Researcher: The target is a head-to-tail stopper protein, or possibly one domain of it: MERIDEDTVTFVKIGKGGRSDRGIPQAVEESSEDVEWCSFQPLGVHYHVTDVSLPDATDRCLAPPVPAAIECKAGDKLTFHGVSHLVLGVRDHWDKGKLQHLTVITKRWEQ

The starting nanobody is: DVQLVESGGGLVQPGGSLRLSCAASESSFSKYPMAWYRQGPGEQRELVAVINSRGKTRYADSVKGRFTISRDNAKNMVYLLMSNLRPEDTAVYYCNRLYGEPWGQGTQVTVSS

The predicted pose of the binder on its target:
Amino acid sequence: MERIDEDTVTFVKIGKGGRSDRGIPQAVEESSEDVEWCSFQPLGVHYHVTDVSLPDATDRCLAPPVPAAIECKAGDKLTFHGVSHLVLGVRDHWDKGKLQHLTVITKRWEQ
Amino acid sequence: DVQLVESGGGLVQPGGSLRLSCAASESSFSKYPMAWYRQGPGEQRELVAVINSRGKTRYADSVKGRFTISRDNAKNMVYLLMSNLRPEDTAVYYCNRLYGEPWGQGTQVTVSS
């Protein structure tokens, strides 16, 4: 039961700067950064009930308010324990005008 | 859900020491990284120290070398030993799981001559 406090997650920014041979925009990895002191958790049953807007979500990553996490957006990728996760959305958590942490909602990358 | 009770705060002179305690409920405490936060007068709550389930620690730059976080998983306790206290350390101190909710009442630390 050591997985809950395994806390380093790689945040990968995905851009639209690439193109196929036919000129169709392609996702490309622009950069990556390891972010320590995250908490990567499977979503519970209660979370599914309260967040119906993201029905495909499987996990969440609670992250400190560092630039890589603040800039994280839907379409980006997280890598944790060698597994890729698609970012579906990001929620900010504010207390008295200060950003305290982010919750990054993800699904496992299916191949 | 975890219930958290902070204690050990008080009035202390600059340069003094205090040890804060946090009692957590029985459920799943040992699996989580635990943290101390503080909120000064008119300020936002800020992360002060974190300890993971294996005992690895991280500190805010403002407290490195002066504060020590520790845990006793058998007793479901987290501690913050504060040394060489300064007036700017005056705050309500809260214990929680890292990024956890809800918050307890906190324990007041006041550093004043």
């Amino acid at each position: 039961m050591e997985r809950i406090d395994e806390d380093t997650v790689t945040f990968v920014k995905i851009g639209k700067g690439g193109r196929s041979d036919r000129g169709i925009p392609q996702a490309v990895e622009e950069s990556s950064e390891d972010v320590e002191w995250c908490s990567f958790q499977p979503l519970g049953v209660h979370y599914h009930v309260t967040d119906v807007s993201l029905p495909d979500a499987t996990d969440r990553c609670l992250a400190p308010p560092v630039p890589a996490a603040i800039e994280c957006k839907a379409g980006d990728k997280l890598t944790f324990h060698g597994v890729s996760h698609l970012v579906l959305g990001v929620r900010d958590h504010w207390d008295k005008g200060k950003l305290q942490h982010l919750t990054v909602i993800t699904k496992r990358w299916e191949q | 859900d975890v219930q958290l009770v902070e204690s050990g705060g008080g009035l202390v002179q600059p340069g003094g020491s205090l040890r804060l305690s946090c009692a957590a409920s029985e459920s799943s405490f040992s699996k989580y990284p635990m943290a101390w936060y503080r909120q000064g007068p008119g300020e936002q709550r800020e992360l002060v120290a974190v300890i993971n389930s294996r005992g690895k620690t991280r500190y805010a730059d403002s407290v490195k070398g002066r504060f020590t976080i520790s845990r006793d998983n058998a007793k479901n306790m987290v501690y913050l030993l504060m040394s060489n206290l300064r007036p700017e350390d005056t705050a309500v101190y809260y214990c929680n799981r890292l990024y956890g909710e809800p918050w307890g009442q906190g324990t007041q630390v006041t550093v004043s001559s």

Where do they meet?

Modeller: The site includes the target's R3 to D7 loop, E36 to S39 with the aromatic W37, L62 to P64, and D95 to H101. All three binder CDRs and some framework residues take part. Numbering is sequential along each chain, not an antibody scheme. The structures and binding effects are all computed and would need confirming by experiment.

Researcher: Each round edits the reference, the best design so far. What does R58I do? This CDR2 arginine rests against target W37.

Modeller: It ranks far lower, and no reliable binding pose emerges. Arginine's long, flat-ended side chain may cover an indole ring in a way that branched isoleucine cannot.

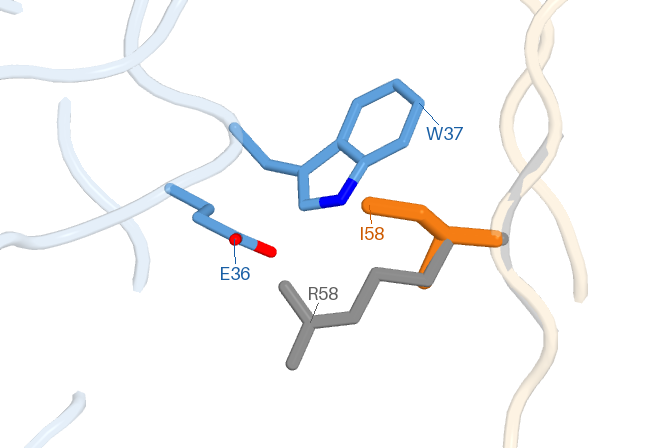
R58I near target E36 and W37, with the old side chain gray, the new one orange and target residues blue. These views use one predicted model apiece and draw its polar contacts as dashes; the description keeps to bonds found in a majority of the models.

Researcher: What about P33K in CDR1, where proline only grazes target D5?

Modeller: That is predicted to destabilize the complex greatly, leaving the pose uncertain. The target loop is acidic, but burying a lysine charge here may cost more than it returns.

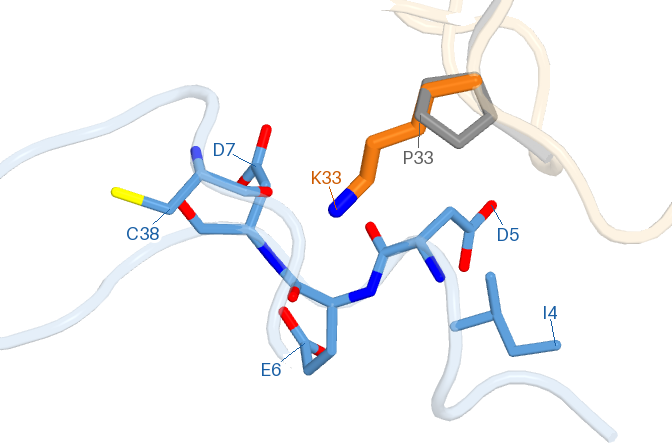
P33K beside target D5, E6 and D7.

Researcher: N52 in CDR2 lies against target D5. How does N52D fare?

Modeller: It is a poorer predicted binder, with no dependable pose. Aspartate keeps the shape but adds a negative charge, which target D5 and E6 probably repel.

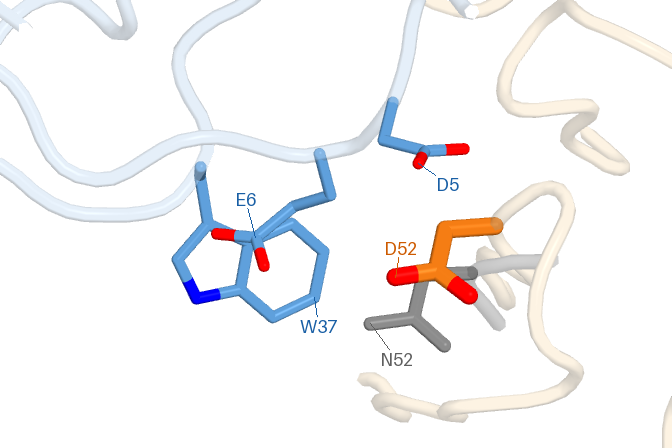
N52D with target D5, E6 and W37.

Researcher: L98W changes a CDR3 leucine that touches target W37.

Modeller: It is much less likely to bind, by the model, and has no convincing placement. A second bulky ring may not fit where leucine does.

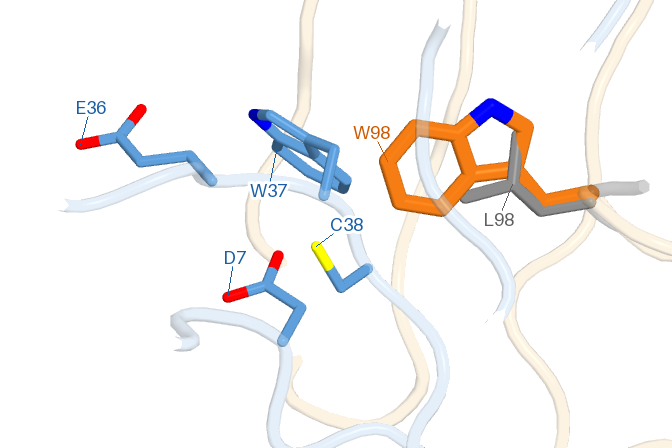
L98W near target E36, W37 and C38.

Researcher: Take K31T/N52T/R58V. The old residues contact target M1 and I4, D5, and W37, respectively.

Modeller: The set is computed to be strongly unfavorable, with the pose unresolved. Blame cannot be divided, though valine at 58 resembles the earlier isoleucine.

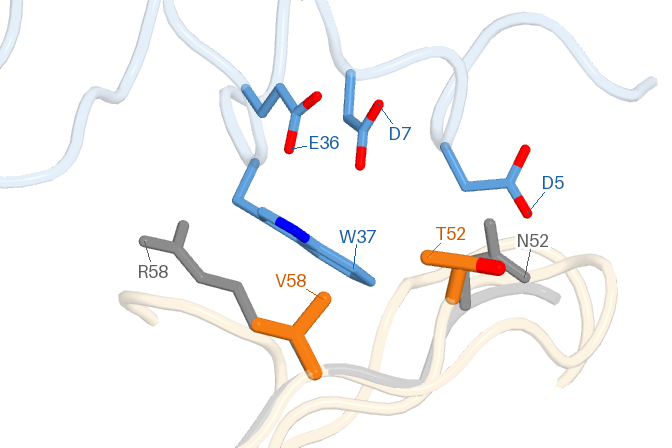
N52T/R58V with target D5, E36 and W37.

Researcher: And K31L alone, replacing the CDR1 lysine against target M1 and I4?

Modeller: It ranks about the same, so K31 stays. Leucine makes no lasting target contact. Binder R58 gains a salt bridge to target E36, while binder R54 loses its bridge to E6 and Q44 its hydrogen bond to the K96 backbone. The lysine's own contacts seem dispensable.

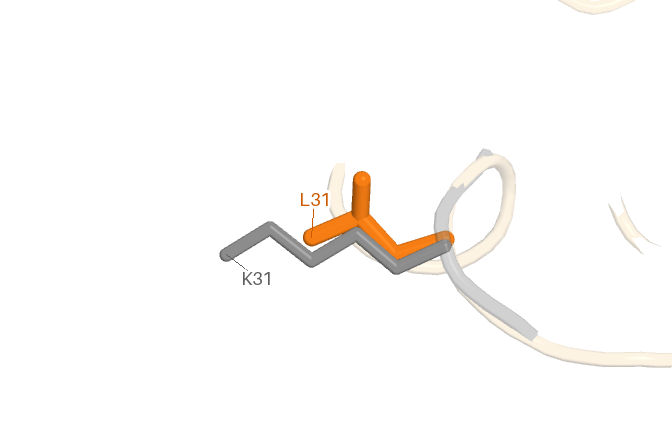
K31L, with no target residue near enough to draw.

Researcher: Consider R54K/T57S/Y99R. In CDR2, R54 pairs with target E6 and T57 brushes W37. In CDR3, Y99 hydrogen-bonds to the W37 backbone and lies against target L62, A63, P64 and H101.

Modeller: This is a far poorer predicted binder, lacking a trustworthy pose. Trading tyrosine for a charge on that largely nonpolar patch is a plausible cause, but it is not isolated.

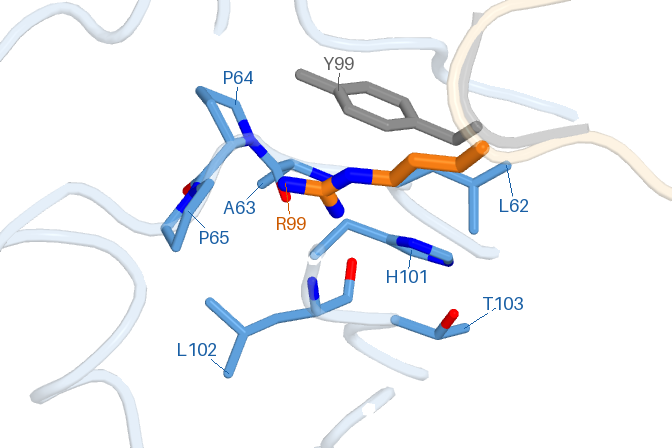
Y99R among target L62, A63, P64 and H101.

Researcher: S53 in CDR2 hydrogen-bonds to target D5 through both backbone and side chain. What happens with S53H?

Modeller: It ranks lower, and its placement is unclear. The rigid ring may be unable to preserve the bonding to D5.

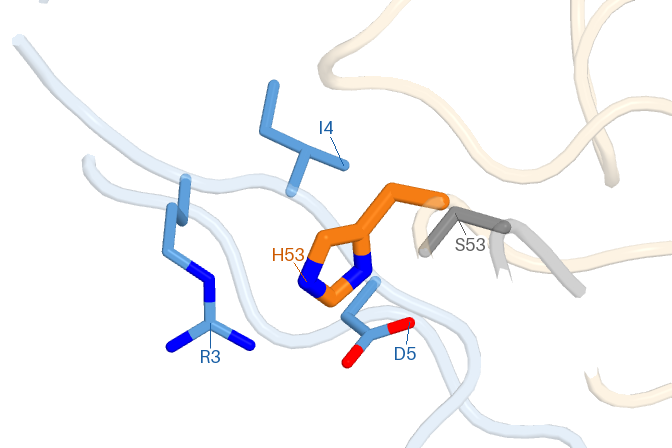
S53H beside target R3, I4 and D5.

Researcher: N52K puts a positive charge in place of the asparagine against target D5.

Modeller: It is predicted to destabilize the complex severely, and no firm pose results. With both charges disfavored at 52, room and local geometry probably matter more than matching the target's acidity.

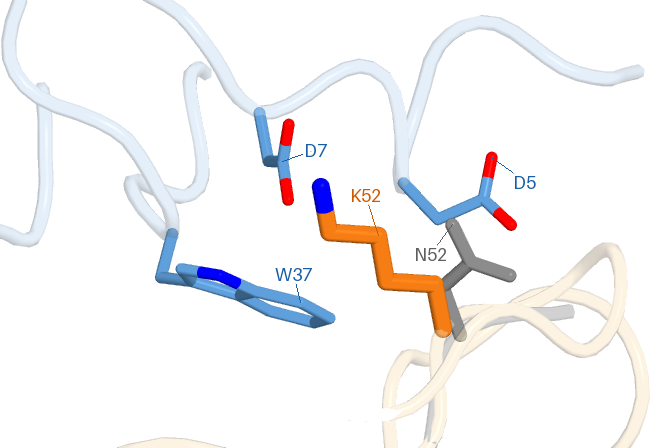
N52K near target D5, D7 and W37.

Researcher: What about V50P, at the start of CDR2, where valine sits on target W37?

Modeller: It is computed to be favorable and becomes the reference. Proline still meets W37. Its ring may suit the indole face or restrain the backbone, but the contacts alone do not explain the gain.

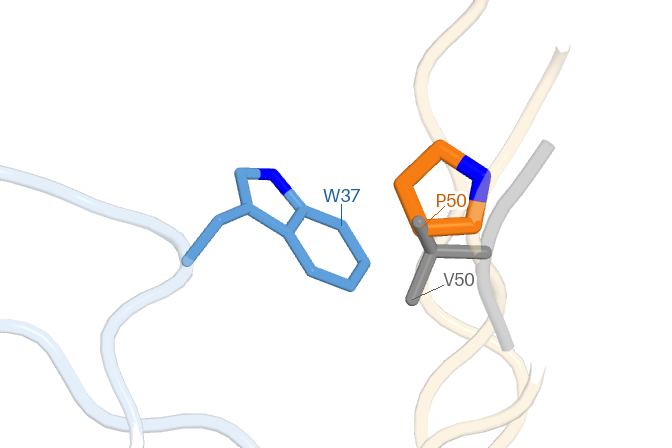
V50P with target W37.

Researcher: With P50 in place, how does T57H do? The threonine has only glancing contact with target W37.

Modeller: It is less likely to bind, by the model. Histidine hardly reaches W37 either. Binder K31 gains a backbone hydrogen bond with target I4 and N52 meets D5, but binder R54 comes close to target R3. Repulsion between those arginines may outweigh the gains.

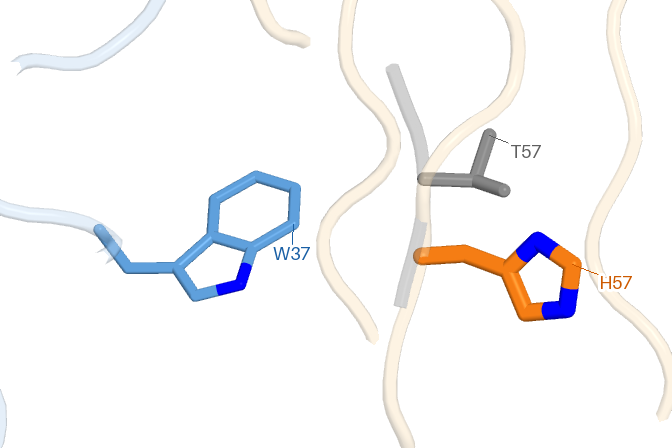
T57H near target W37.

Researcher: Take P33L/K56P/Y99F. P33 now lies against target D5, K56 in CDR2 pairs with E6 and touches W37, and Y99 holds the W37 backbone and the patch around L62.

Modeller: The combination ranks much lower, without a credible pose. It removes a salt bridge and the tyrosine hydroxyl and constrains CDR2. Any of these could contribute.

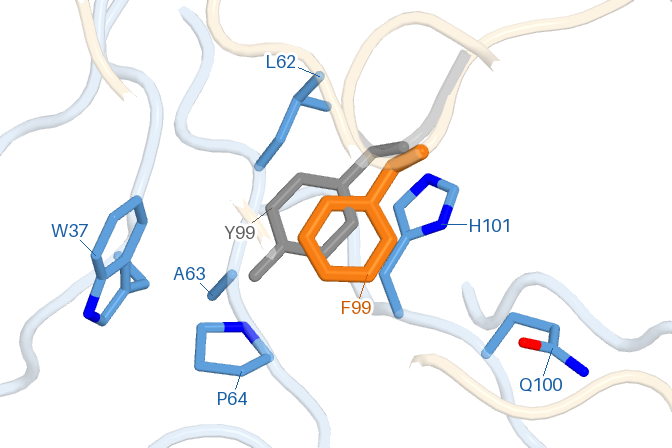
Y99F with target W37, L62, P64 and H101.

Researcher: R54 has no persistent target contact in this reference. What does R54Y do?

Modeller: It makes a poorer predicted binder. Tyrosine only skims target R3 and D5, so it may give up general attraction to the acidic loop for little packing in return.

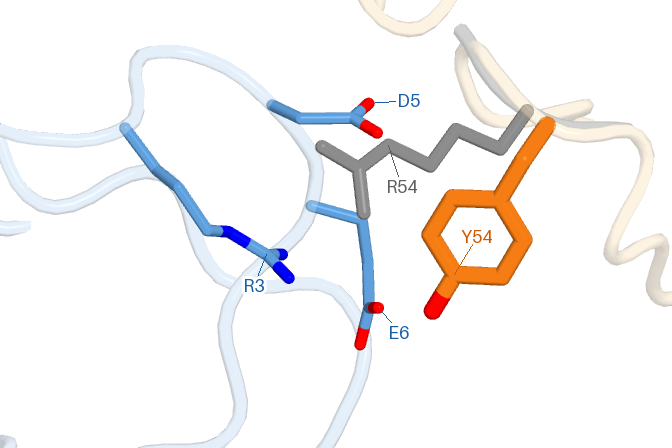
R54Y beside target R3, D5 and E6.

Researcher: And N52G? The asparagine now hydrogen-bonds to target E6 and touches W37.

Modeller: That is computed to be highly unfavorable, and the pose becomes uncertain. Glycine removes the side chain and loosens the loop, apparently with nothing in this background to compensate.

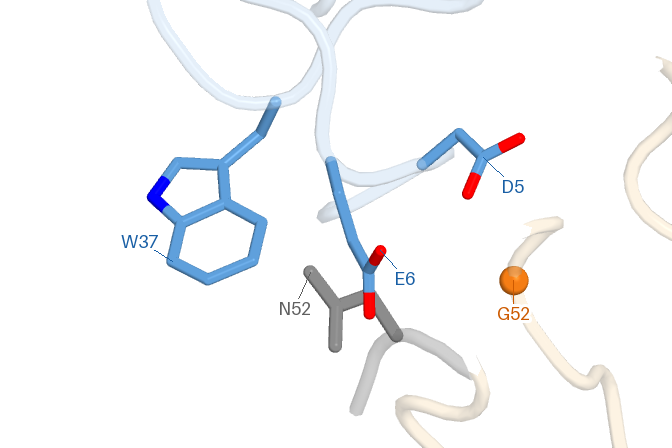
N52G with target D5, E6 and W37.

Researcher: Consider K31R/P50D/S53N. K31 and S53 now just brush target D5, and P50 rests on W37.

Modeller: It is far less likely to bind, by the model, with no settled placement. A carboxylate against the indole is a reasonable suspect, though the edits cannot be separated.

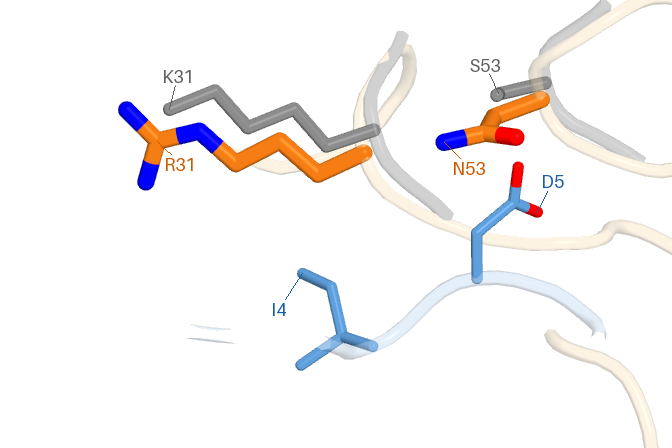
K31R/S53N near target I4 and D5.

Researcher: What about P33M, replacing the proline against target D5?

Modeller: It is predicted to stabilize the complex and joins P50 in the reference. Methionine reaches target D5, E6 and W37. Binder K31 also meets target M1, and Q44 hydrogen-bonds to the G97 backbone. A flexible, uncharged chain seems to fill this space without lysine's burial cost.

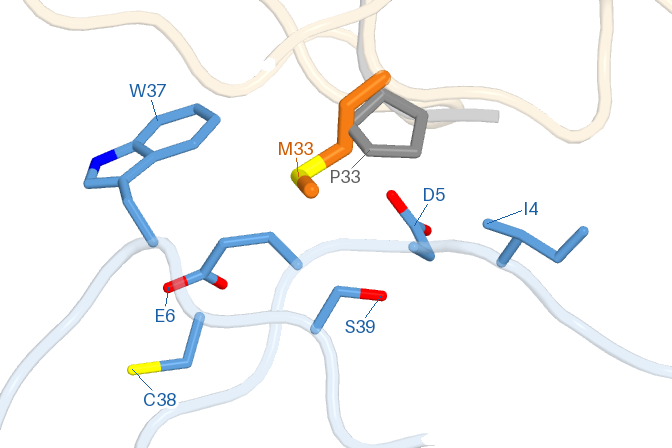
P33M among target D5, E6, W37 and S39.

Researcher: How does T57S fare alone, with threonine still at the edge of target W37?

Modeller: The ranking is essentially unchanged, and T57 stays. Serine grazes W37 too, while binder K31 loses touch with target M1. The threonine methyl appears to add little.

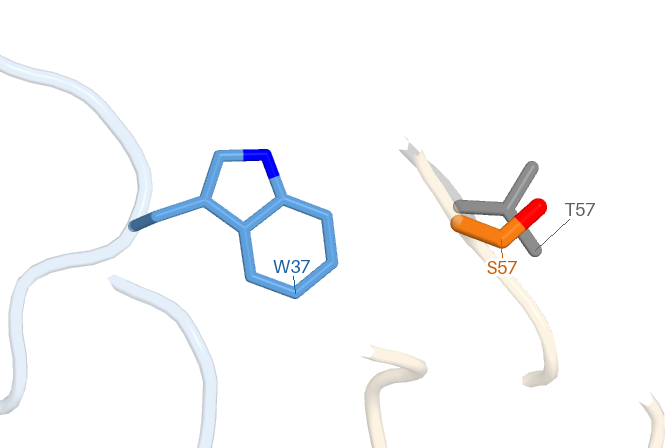
T57S near target W37.

Researcher: Take N52G/S53R/R54Y. N52 lies against target E6 and W37, S53 hydrogen-bonds to D5, and R54 pairs with D5 while sitting near the like-charged R3.

Modeller: It ranks higher, and all three edits enter the reference. G52 only brushes target D5 and W37. R53 forms a salt bridge with target D7 and hydrogen-bonds to the I4 backbone, while its own backbone bonds to D5. Y54 lies along target R3, I4 and D5, and the backbones of Y54 and G55 also bond to D5. Binder M33 exchanges target D5 for S39 and Q44 packs against K96, while K31 and Y32 let go of M1 and I4.

N52G and R54Y each rank lower alone in an earlier reference, so context matters. Glycine may let CDR2 settle closer while the positive charge moves to a more useful position, but no single edit can take the credit.

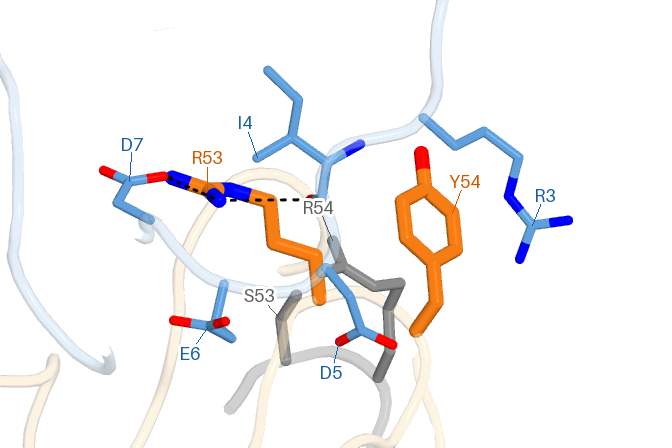
S53R/R54Y along target R3, I4, D5, E6 and D7.

Researcher: What does R53H do, given the arginine's links to target I4, D5 and D7?

Modeller: It is computed to be unfavorable, so R53 stays. Histidine packs against target R3 and I4 but lacks the D7 bridge and the hydrogen bonds. Binder Y54 loses R3, and both Y54 and G55 lose their backbone bonds to D5, although R45 gains a salt bridge with target D95. As with S53H, histidine seems to disturb the loop's hold on D5.

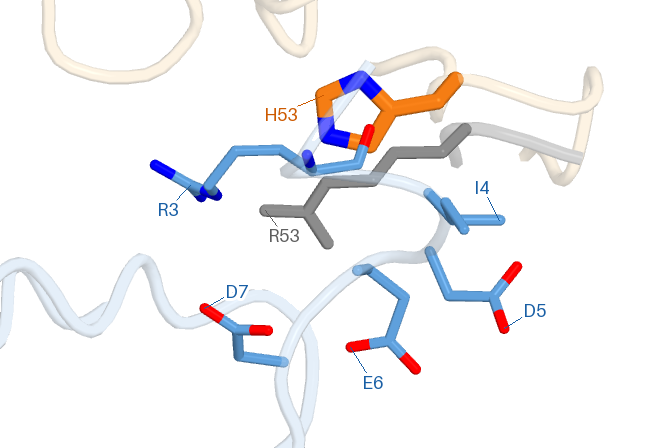
R53H along target R3, I4, D5, E6 and D7.

Researcher: Which design is best overall?

Modeller: The one carrying P33M/V50P/N52G/S53R/R54Y ranks far higher than the start and has a confidently predicted interface: DVQLVESGGGLVQPGGSLRLSCAASESSFSKYMMAWYRQGPGEQRELVAPIGRYGKTRYADSVKGRFTISRDNAKNMVYLLMSNLRPEDTAVYYCNRLYGEPWGQGTQVTVSS

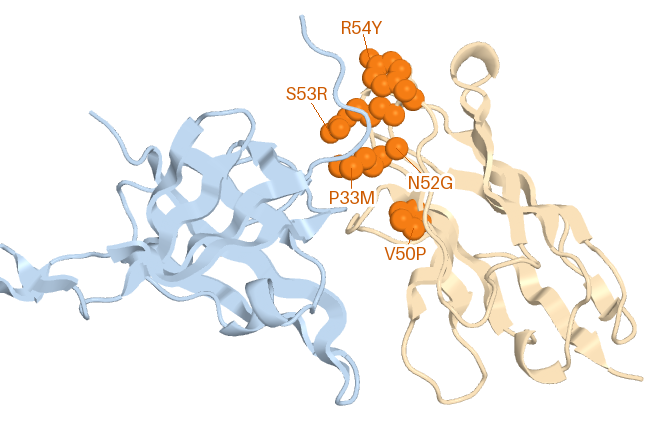
The whole final complex, with the target pale blue, the binder pale orange and the changed side chains as orange spheres.

Researcher: What does this target want from a binder?

Modeller: The predictions favor covering target W37 with proline at binder position 50, leucine at 98 and arginine at 58, with methionine at 33 filling in beside target E6, D7 and S39. Binder Y99 holds the W37 backbone and the patch of L62, P64 and H101, though it is only ever changed alongside other residues. Framework Q44 and R45 add hydrogen bonds to target K96 and Q100.

For the acidic loop, they favor CDR2 backbone bonds from positions 53 to 56 converging on target D5, with long positive side chains at R53 for D7 and K56 for E6 and E36. Glycine at 52 and tyrosine at 54 are favored as a set with R53. Leucine at 31 and serine at 57 are tolerated. The edits to avoid, by the model, are either charge at 52, lysine at 33, histidine at 53 or 57, isoleucine at 58 and tryptophan at 98.